# A minibinder against a polyketide cyclase from Clostridia

An arginine, flanked by an isoleucine and a glutamate, stands out on one strand of this polyketide cyclase from Clostridia. The starting design, an 80-residue minibinder, pairs a strand of its own with that strand, rests a helix nearby and lays a long loop across the adjoining sheet. All structures and binding outcomes here are computed, not measured.

Target: MTPKQYFRQMHSLLISLDFVEDFQIREVSATEDFGYQRLRLNLVGGNMVEMFEYVVREHGRLSTLNYSFHLQAADGTLIKRWDNAPHYPWLKNFPHHLHDGMRNQVLPSVAMTGRKFLKELKRIHGR

Starting binder: MELTEEQQRLLERLVREGPEFFRIMGYTAAEQVAEIRRLILSGLELEFRPYVPPADREPERDGLPEELLASGTEMIIRKR

Modelled complex:
């Protein structure tokens, strides 16, 4: 799977998710072997999402190298953000971490991808 | 299904406005026309707008190589 194919599949998925009212493909760029996109989603109920994902393809395998997946309430209050910026070297699974807005904490996280994040959104907001 | 006259005019406008986005996404010209037609027939609202990244964006912090830094067009998709 190429980066462009991955992004096309994600756009098709977003179109199919009934809790997504609209989305914006604000930035997208790709070669055959690497690419990134930045998306904004507006969800039914007023929550807002920003997604950034940088993917690389090596030996036919696509993997996520850098990401930030941000979920907030309509008033701008952080609900959750997963990212792998290397700011918390003492946490398990560094550099992956979760900002938990409710507890005002940074927690360990598994590595995330855009697909895993959208599954989590569906679990939280699914109808 | 056939487009109405109004839908045909919309298709022609969106094809003129979106070629940079579709080129970046790797569509051929025929794929571009087919995709926009499909989205119109699905009842989605589509828009292309100029996009300038925020001035405080730092590509090195995102880990992006310089050859990927480009895009002048965003696509907006709204459900009815």
């Amino acid at each position: 799977m190429t980066p462009k194919q991955y992004f096309r599949q994600m756009h098709s998925l977003l179109i199919s998710l009934d809790f997504v009212e609209d989305f914006q493909i604000r930035e997208v760029s790709a070669t055959e072997d690497f690419g990134y996109q930045r998306l904004r989603l507006n969800l039914v109920g007023g929550n807002m999402v920003e997604m950034f994902e940088y993917v690389v393809r090596e030996h036919g395998r696509l993997s996520t190298l850098n990401y930030s997946f941000h979920l907030q309430a309509a008033d701008g209050t952080l609900i959750k953000r997963w990212d792998n910026a290397p700011h918390y070297p003492w946490l398990k699974n560094f550099p992956h971490h979760l900002h938990d807005g409710m507890r005002n904490q940074v927690l360990p996280s598994v590595a995330m991808t855009g697909r895993k994040f959208l599954k989590e959104l569906k679990r939280i907001h699914g109808r | 299904m056939e487009l109405t006259e109004e839908q045909q005019r919309l298709l022609e406008r969106l094809v003129r406005e979106g070629p940079e986005f579709f080129r970046i996404m790797g569509y051929t010209a025929a794929e571009q026309v087919a995709e926009i037609r499909r989205l119109i027939l699905s009842g989605l609202e589509l828009e292309f707008r100029p996009y300038v990244p925020p001035a405080d964006r730092e590509p090195e912090r995102d880990g992006l190589p310089e050859e990927l830094l480009a895009s002048g067009t965003e696509m907006i998709i709204r459900k009815r």

Mutations always refer to the binder. Each mutant is built on and compared with the current lead, which at first is the starting design.

## The long loop and the helices

P53H+G63I changes two loop residues: P53 grazes target E27, and G63 grazes target Y54 and N66. The predicted effect on binding is a large reduction. No reliable pose emerges, so new contacts cannot be assigned. Proline and glycine have unusual backbone preferences, and either may help shape the loop.

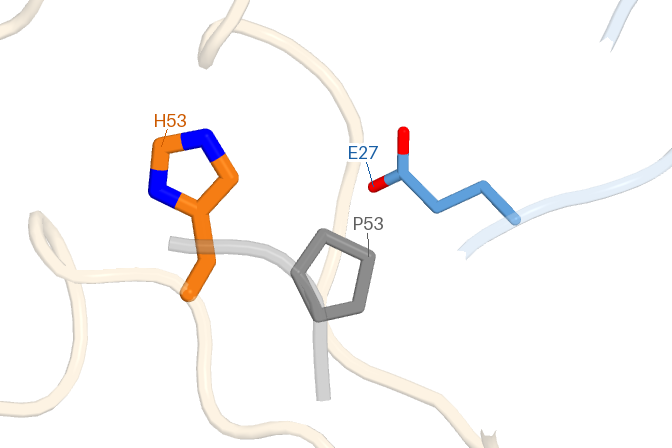
P53H beside target E27, with the old side chain gray, the new one orange and target residues blue. In every panel, a dashed line is a polar contact in that particular model; the text follows the consensus of the predictions, so the two can differ.

I24F+L68R alters I24, a first-helix residue against target S29, and L68, which lies among target S29, A30, F34, G35, Y36 and Y54. This binder is a stronger predicted hit and becomes the current lead. F24 touches target V28 and S29 and forms a backbone hydrogen bond with A30, while binder E31 gains a salt bridge to target K4. R68 gives up the leucine's packing and hydrogen-bonds to target Y36 through the backbone. The larger ring may seat the helix better, though neither mutation is isolated.

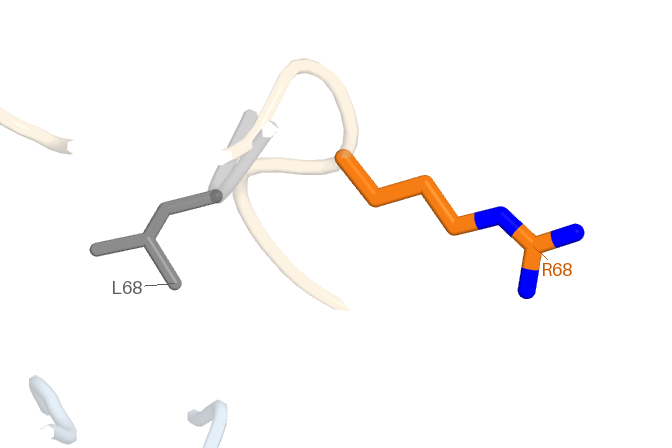
L68R, with the old binder overlaid on the new pose and no target residue near enough to draw.

In E60D+T73I, the loop's E60 has been forming a salt bridge with target R38 and touching F52, while T73 skims target R26. It seems from the prediction that this variant binds far less strongly. Neither new residue holds a steady contact, the pose shifts, and binder F21 leaves target I25 and V28. The contacts do not show which mutation drives the shift.

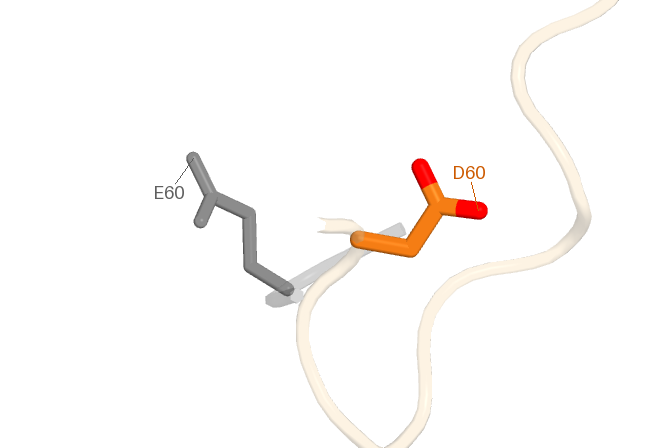
E60D, with the old binder overlaid on the new pose and no target residue within drawing range.

F21L+R38N replaces F21, which rests on target I25 and V28, and the binder's own R38, in the second helix, which brushes target S12. The computed effect is a large reduction in binding. L21 makes no lasting contact, N38 only grazes target R8, and the pose moves. Leucine may be too short to cover the hydrophobic pair.

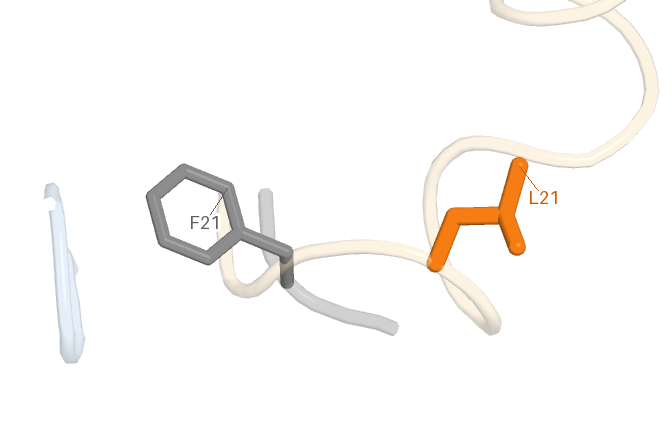
F21L, with the old binder overlaid on the new pose and no target residue close enough to show.

E31S+I77W removes E31, the partner of target K4, and enlarges I77, a strand residue that meets target F23 through both backbone and side chain. The mutant is a much weaker predicted hit, with no dependable pose. Tryptophan may crowd the strand pairing, or the lost charge pair may matter.

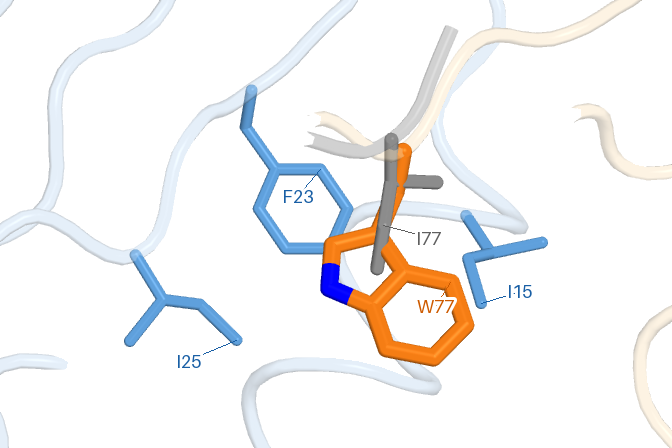
I77W among target I15, F23 and I25.

P19A+E60D changes P19, a first-helix residue with no steady target contact, and again shortens E60, which meets target R38 and F52. This variant is predicted to bind far more strongly and becomes the current lead. A19 still has no stable contact, and D60 only brushes target A85 and H87. Binder L69 and S71, however, gain backbone hydrogen bonds to target S29 and V28, respectively. Alanine may regularize the helix, or the loop may settle better. Since E60D also appears in a much poorer mutant, its worth seems to depend on the accompanying mutation.

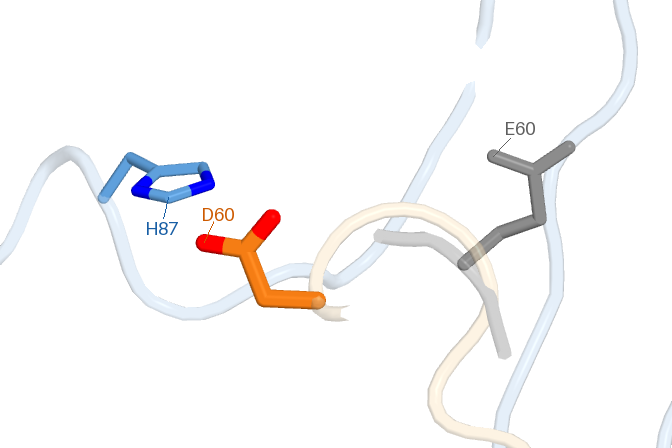
E60D near target H87, with the old binder overlaid on the new pose.

## Along the target strand

F24H+E74F replaces F24, which covers target V28 and S29, and E74, which forms a salt bridge with target R26. The modelled effect is a large reduction in binding. H24 keeps target V28 and the A30 backbone bond but loses S29, while F74 lies against target Q24 and R26 with no charge to offer. The new L69 and S71 bonds also vanish. Both the smaller, more polar ring and the missing acid are plausible causes.

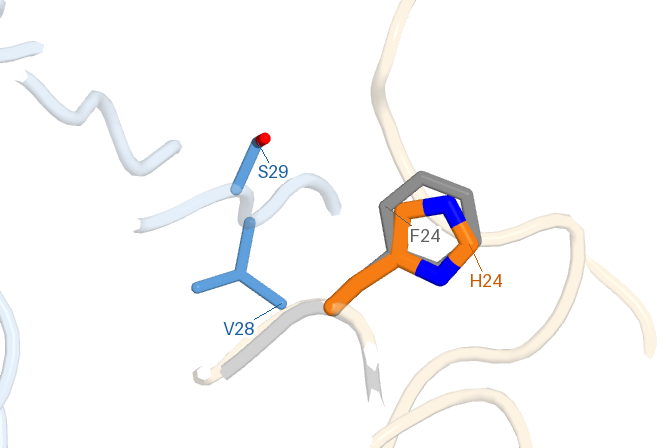
F24H beside target V28 and S29.

Y51F+P53I concerns Y51, which lies on target R26 and E27 and hydrogen-bonds to the latter, and P53, which now rests on E27. This binder is a far weaker hit in the prediction. Both replacements keep their packing, but the hydrogen bond goes, and binder F24 slips off target V28 and S29. The tyrosine hydroxyl or the proline's rigidity may hold the binder in register.

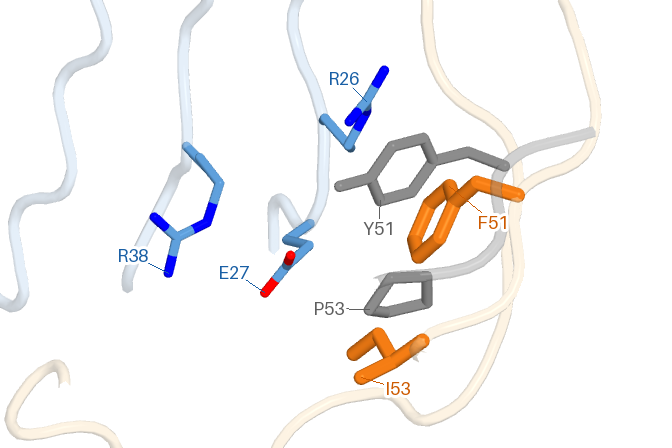
Y51F and P53I with target R26, E27 and R38.

M75V+K79R alters M75, paired with target I25, and K79, which hydrogen-bonds to the backbone of target L14, I15, L17 and V20 at the end of a helix. The variant appears, by calculation, to bind much less strongly. V75 retains both kinds of contact with target I25, while R79 loses the L14 bond and the packing against I15 and V20. Farther away, binder F21 parts from target V28. Short, branched valine may fill the space less well, but this pair cannot separate the two mutations.

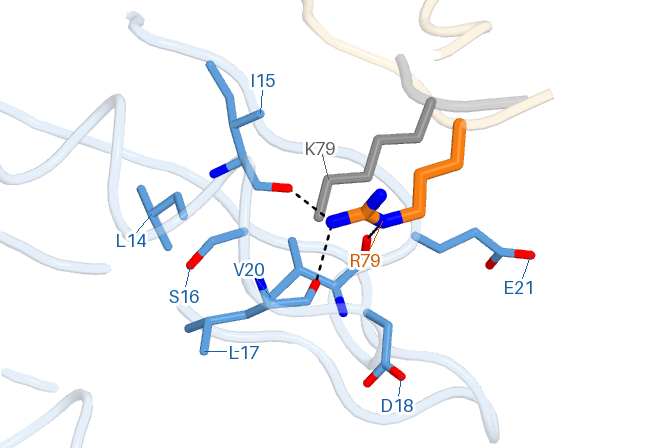
K79R beside the target stretch from L14 to L17, with D18, V20 and E21.

A19P+F24I restores two starting residues, replacing A19, which has no steady contact, and F24, which meets target V28, S29 and A30. The predicted effect is a large reduction. I24 still touches target V28 and S29, but the A30 backbone bond disappears, as do the contacts of binder G26, Y27 and E31 with target K4. This suggests that at least one of the two helix mutations contributes to the earlier gains.

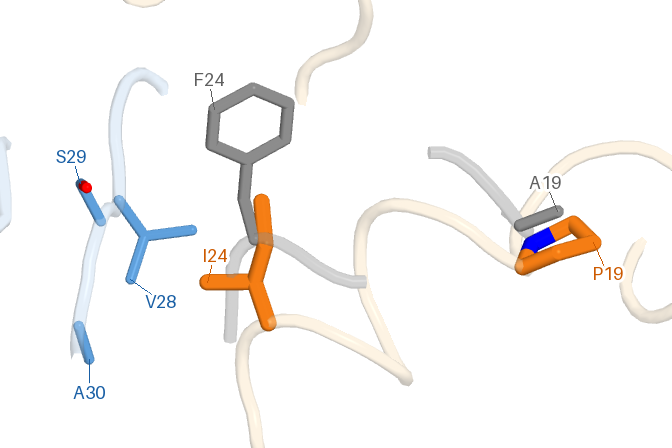
F24I and A19P, with target V28, S29 and A30.

R57S+K79R again changes the lysine at the target helix end, this time along with R57, which pairs with target E27 but also lies against the like-charged target R38. This binder is a comparable predicted hit, and the current lead stays. S57 has no lasting contact, and R79 bonds as it did before. Losing an attraction and a repulsion together may even out. Arginine seems tolerable at 79, which points to M75V in the earlier pair, unless R57S is compensating here.

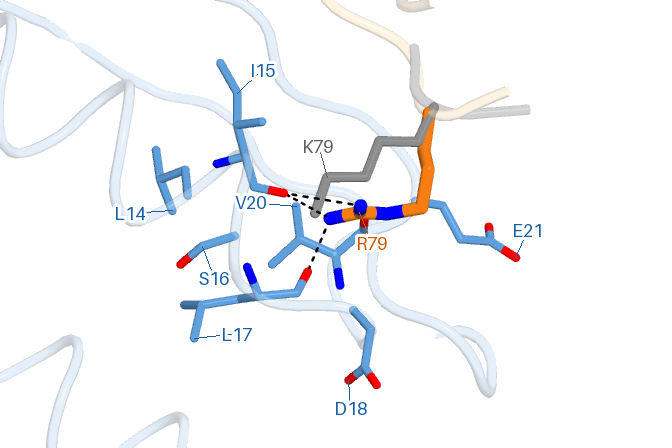
K79R with target L14, I15, L17, V20 and their neighbors.

Y51R+E74Q replaces Y51, the hydrogen-bond partner of target E27, and E74, the charge partner of target R26. Modelling suggests that this variant binds far less strongly. R51 forms a salt bridge with target E27, but binder R57 loses its own and the pose shifts. Q74 touches target R26 without a charge pair. Trading an acid and an aromatic ring for an added positive charge probably suits this arginine's surroundings poorly.

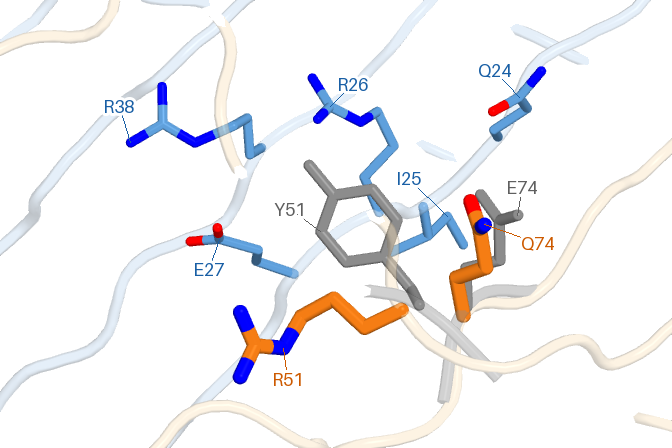
Y51R and E74Q with target Q24 to E27 and R38.

## The sheet face and the margins

L64I+L69F alters L64, which sits on target Y36 and F52, and L69, which contributes backbone hydrogen bonds to target S29 and Y36. The computed effect is neutral, and neither mutation is kept. I64 touches target F52 and Y54, and F69 preserves both bonds. The aromatic patch seems to accept either aliphatic shape, while position 69 appears to work through its backbone.

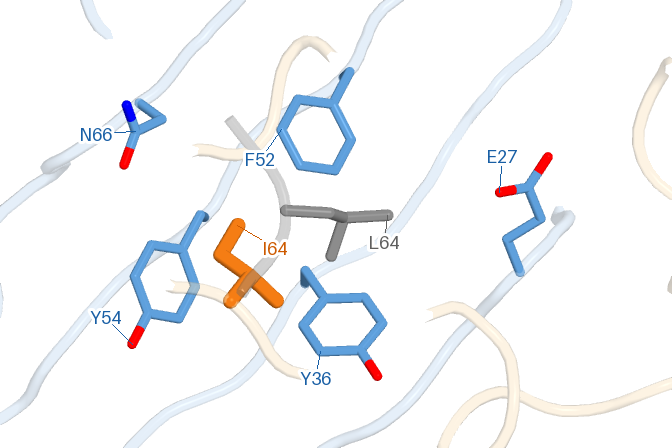
L64I among target Y36, F52 and Y54, with E27 and N66.

Y51L+E74M puts nonpolar side chains in place of the tyrosine and glutamate that engage target R26 and E27. The mutant is a weaker predicted hit. L51 reaches only target R26, M74 lies along Q24 and R26, and the pose shifts, with binder P53 and R57 also losing their hold on target E27. Packing alone apparently cannot replace the hydrogen bond and salt bridge.

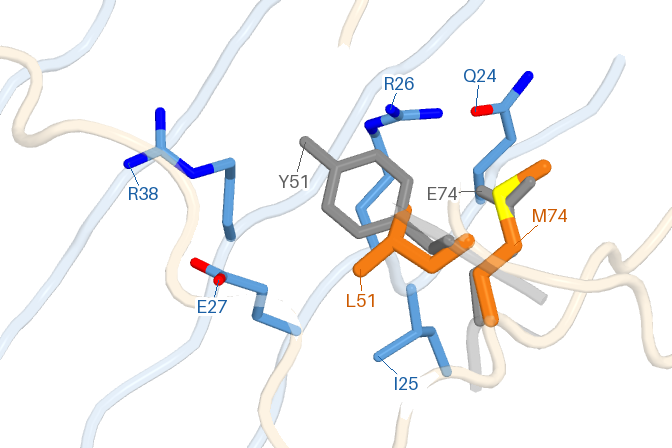
E74M and Y51L with target Q24, I25, R26, E27 and R38.

L44N+R61Q changes L44, which leans on target I15, and R61, which sits near the like-charged target R81. This variant is expected to bind about as strongly as the current lead and is not carried forward. N44 only skims target I15, and Q61 skims target A85. Lost packing may offset relieved repulsion, or both positions may matter little.

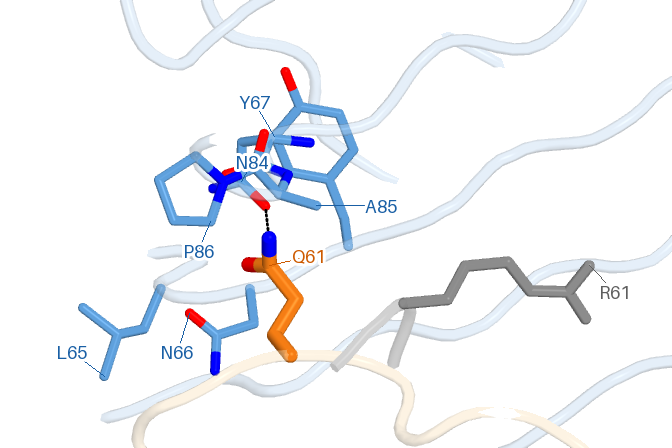
R61Q near target N66, N84, A85 and P86, with the old binder overlaid on the new pose.

F21E+L64F replaces the ring on target I25 and V28 and the leucine on target Y36 and F52. The predicted effect is a large reduction in binding. E21 finds no stable contact, F64 touches only target F52, and the pose shifts. As with leucine at 21, losing the ring may unseat the helix, and a charge is ill suited to that nonpolar patch. L64F could also contribute.

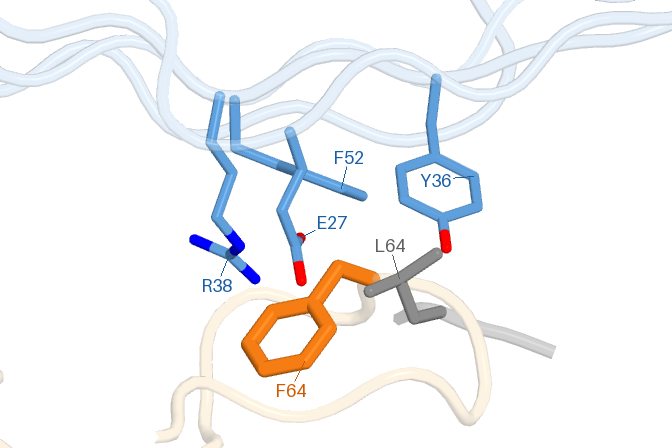
L64F with target E27, Y36, R38 and F52.

P53N+I77Y alters P53, against target E27, and I77, which touches target I15 and pairs with F23. This binder is a much weaker computed hit, and no trustworthy pose is found. As in earlier mutants, the loop may need its proline, or an aromatic side chain may be too bulky at 77.

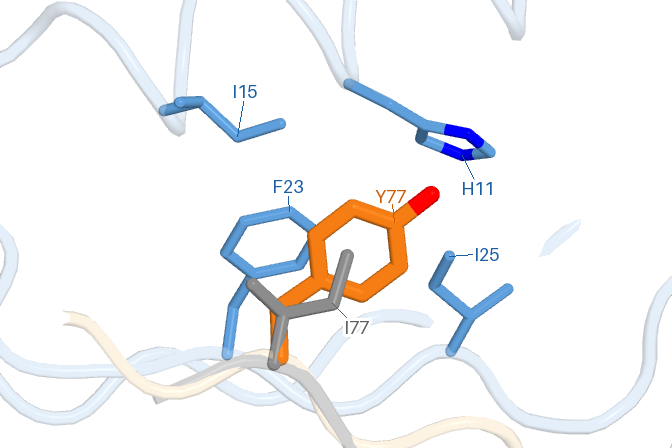
I77Y among target H11, I15, F23 and I25.

E66D+R80I changes a loop residue and the terminal residue, neither in steady contact with the target. It seems that this variant binds about as strongly in the model, and the current lead stays. Neither replacement gains a stable contact, consistent with both positions lying outside the interface.

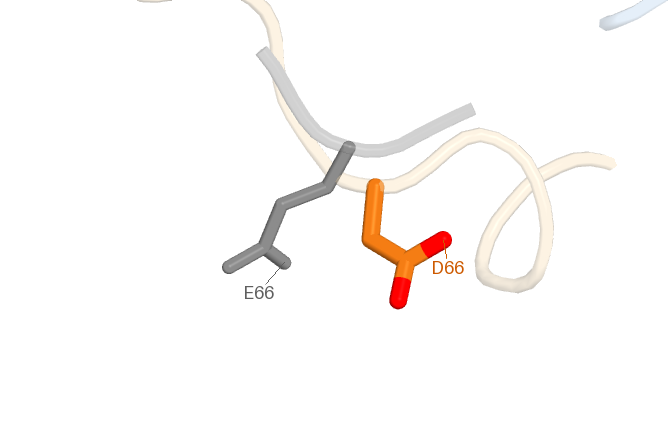
E66D, with no target residue near enough to draw.

## What the predictions favor

The best design carries P19A+I24F+E60D+L68R. It is predicted to bind far better than the start, with a confidently modelled interface.

Final binder: MELTEEQQRLLERLVREGAEFFRFMGYTAAEQVAEIRRLILSGLELEFRPYVPPADREPDRDGLPEERLASGTEMIIRKR

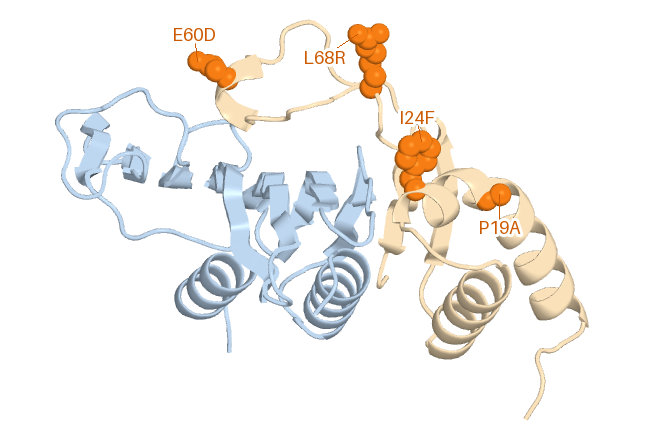
The whole final complex, with the target pale blue, the binder pale orange and side chains that differ from the start as orange spheres.

The predictions favor a binder strand paired with target E21 to I25, with methionine at 75 against target I25, isoleucine at 77 against target I15 and F23, and a basic residue at 79 reaching the backbone at the end of the target helix. Around target R26 and E27, they favor an acid at 74, tyrosine at 51 and proline at 53. In the first helix they favor alanine at 19 and phenylalanines at 21 and 24, covering target I25, V28 and S29. The favored pose also pairs binder E31 with target K4, sets an aliphatic residue at 64 on the target's aromatic patch, and anchors the backbone of 69 and 71 to target S29 and V28.

Mutants with an aromatic residue at 77, valine at 75, no acid at 74, or a replacement for binder F21, F24, Y51 or P53 are all disfavored, while positions 44, 57, 61, 66, 69 and 80 appear more forgiving. Because every mutation comes paired with another, these preferences are inferences, firmest where several mutants agree.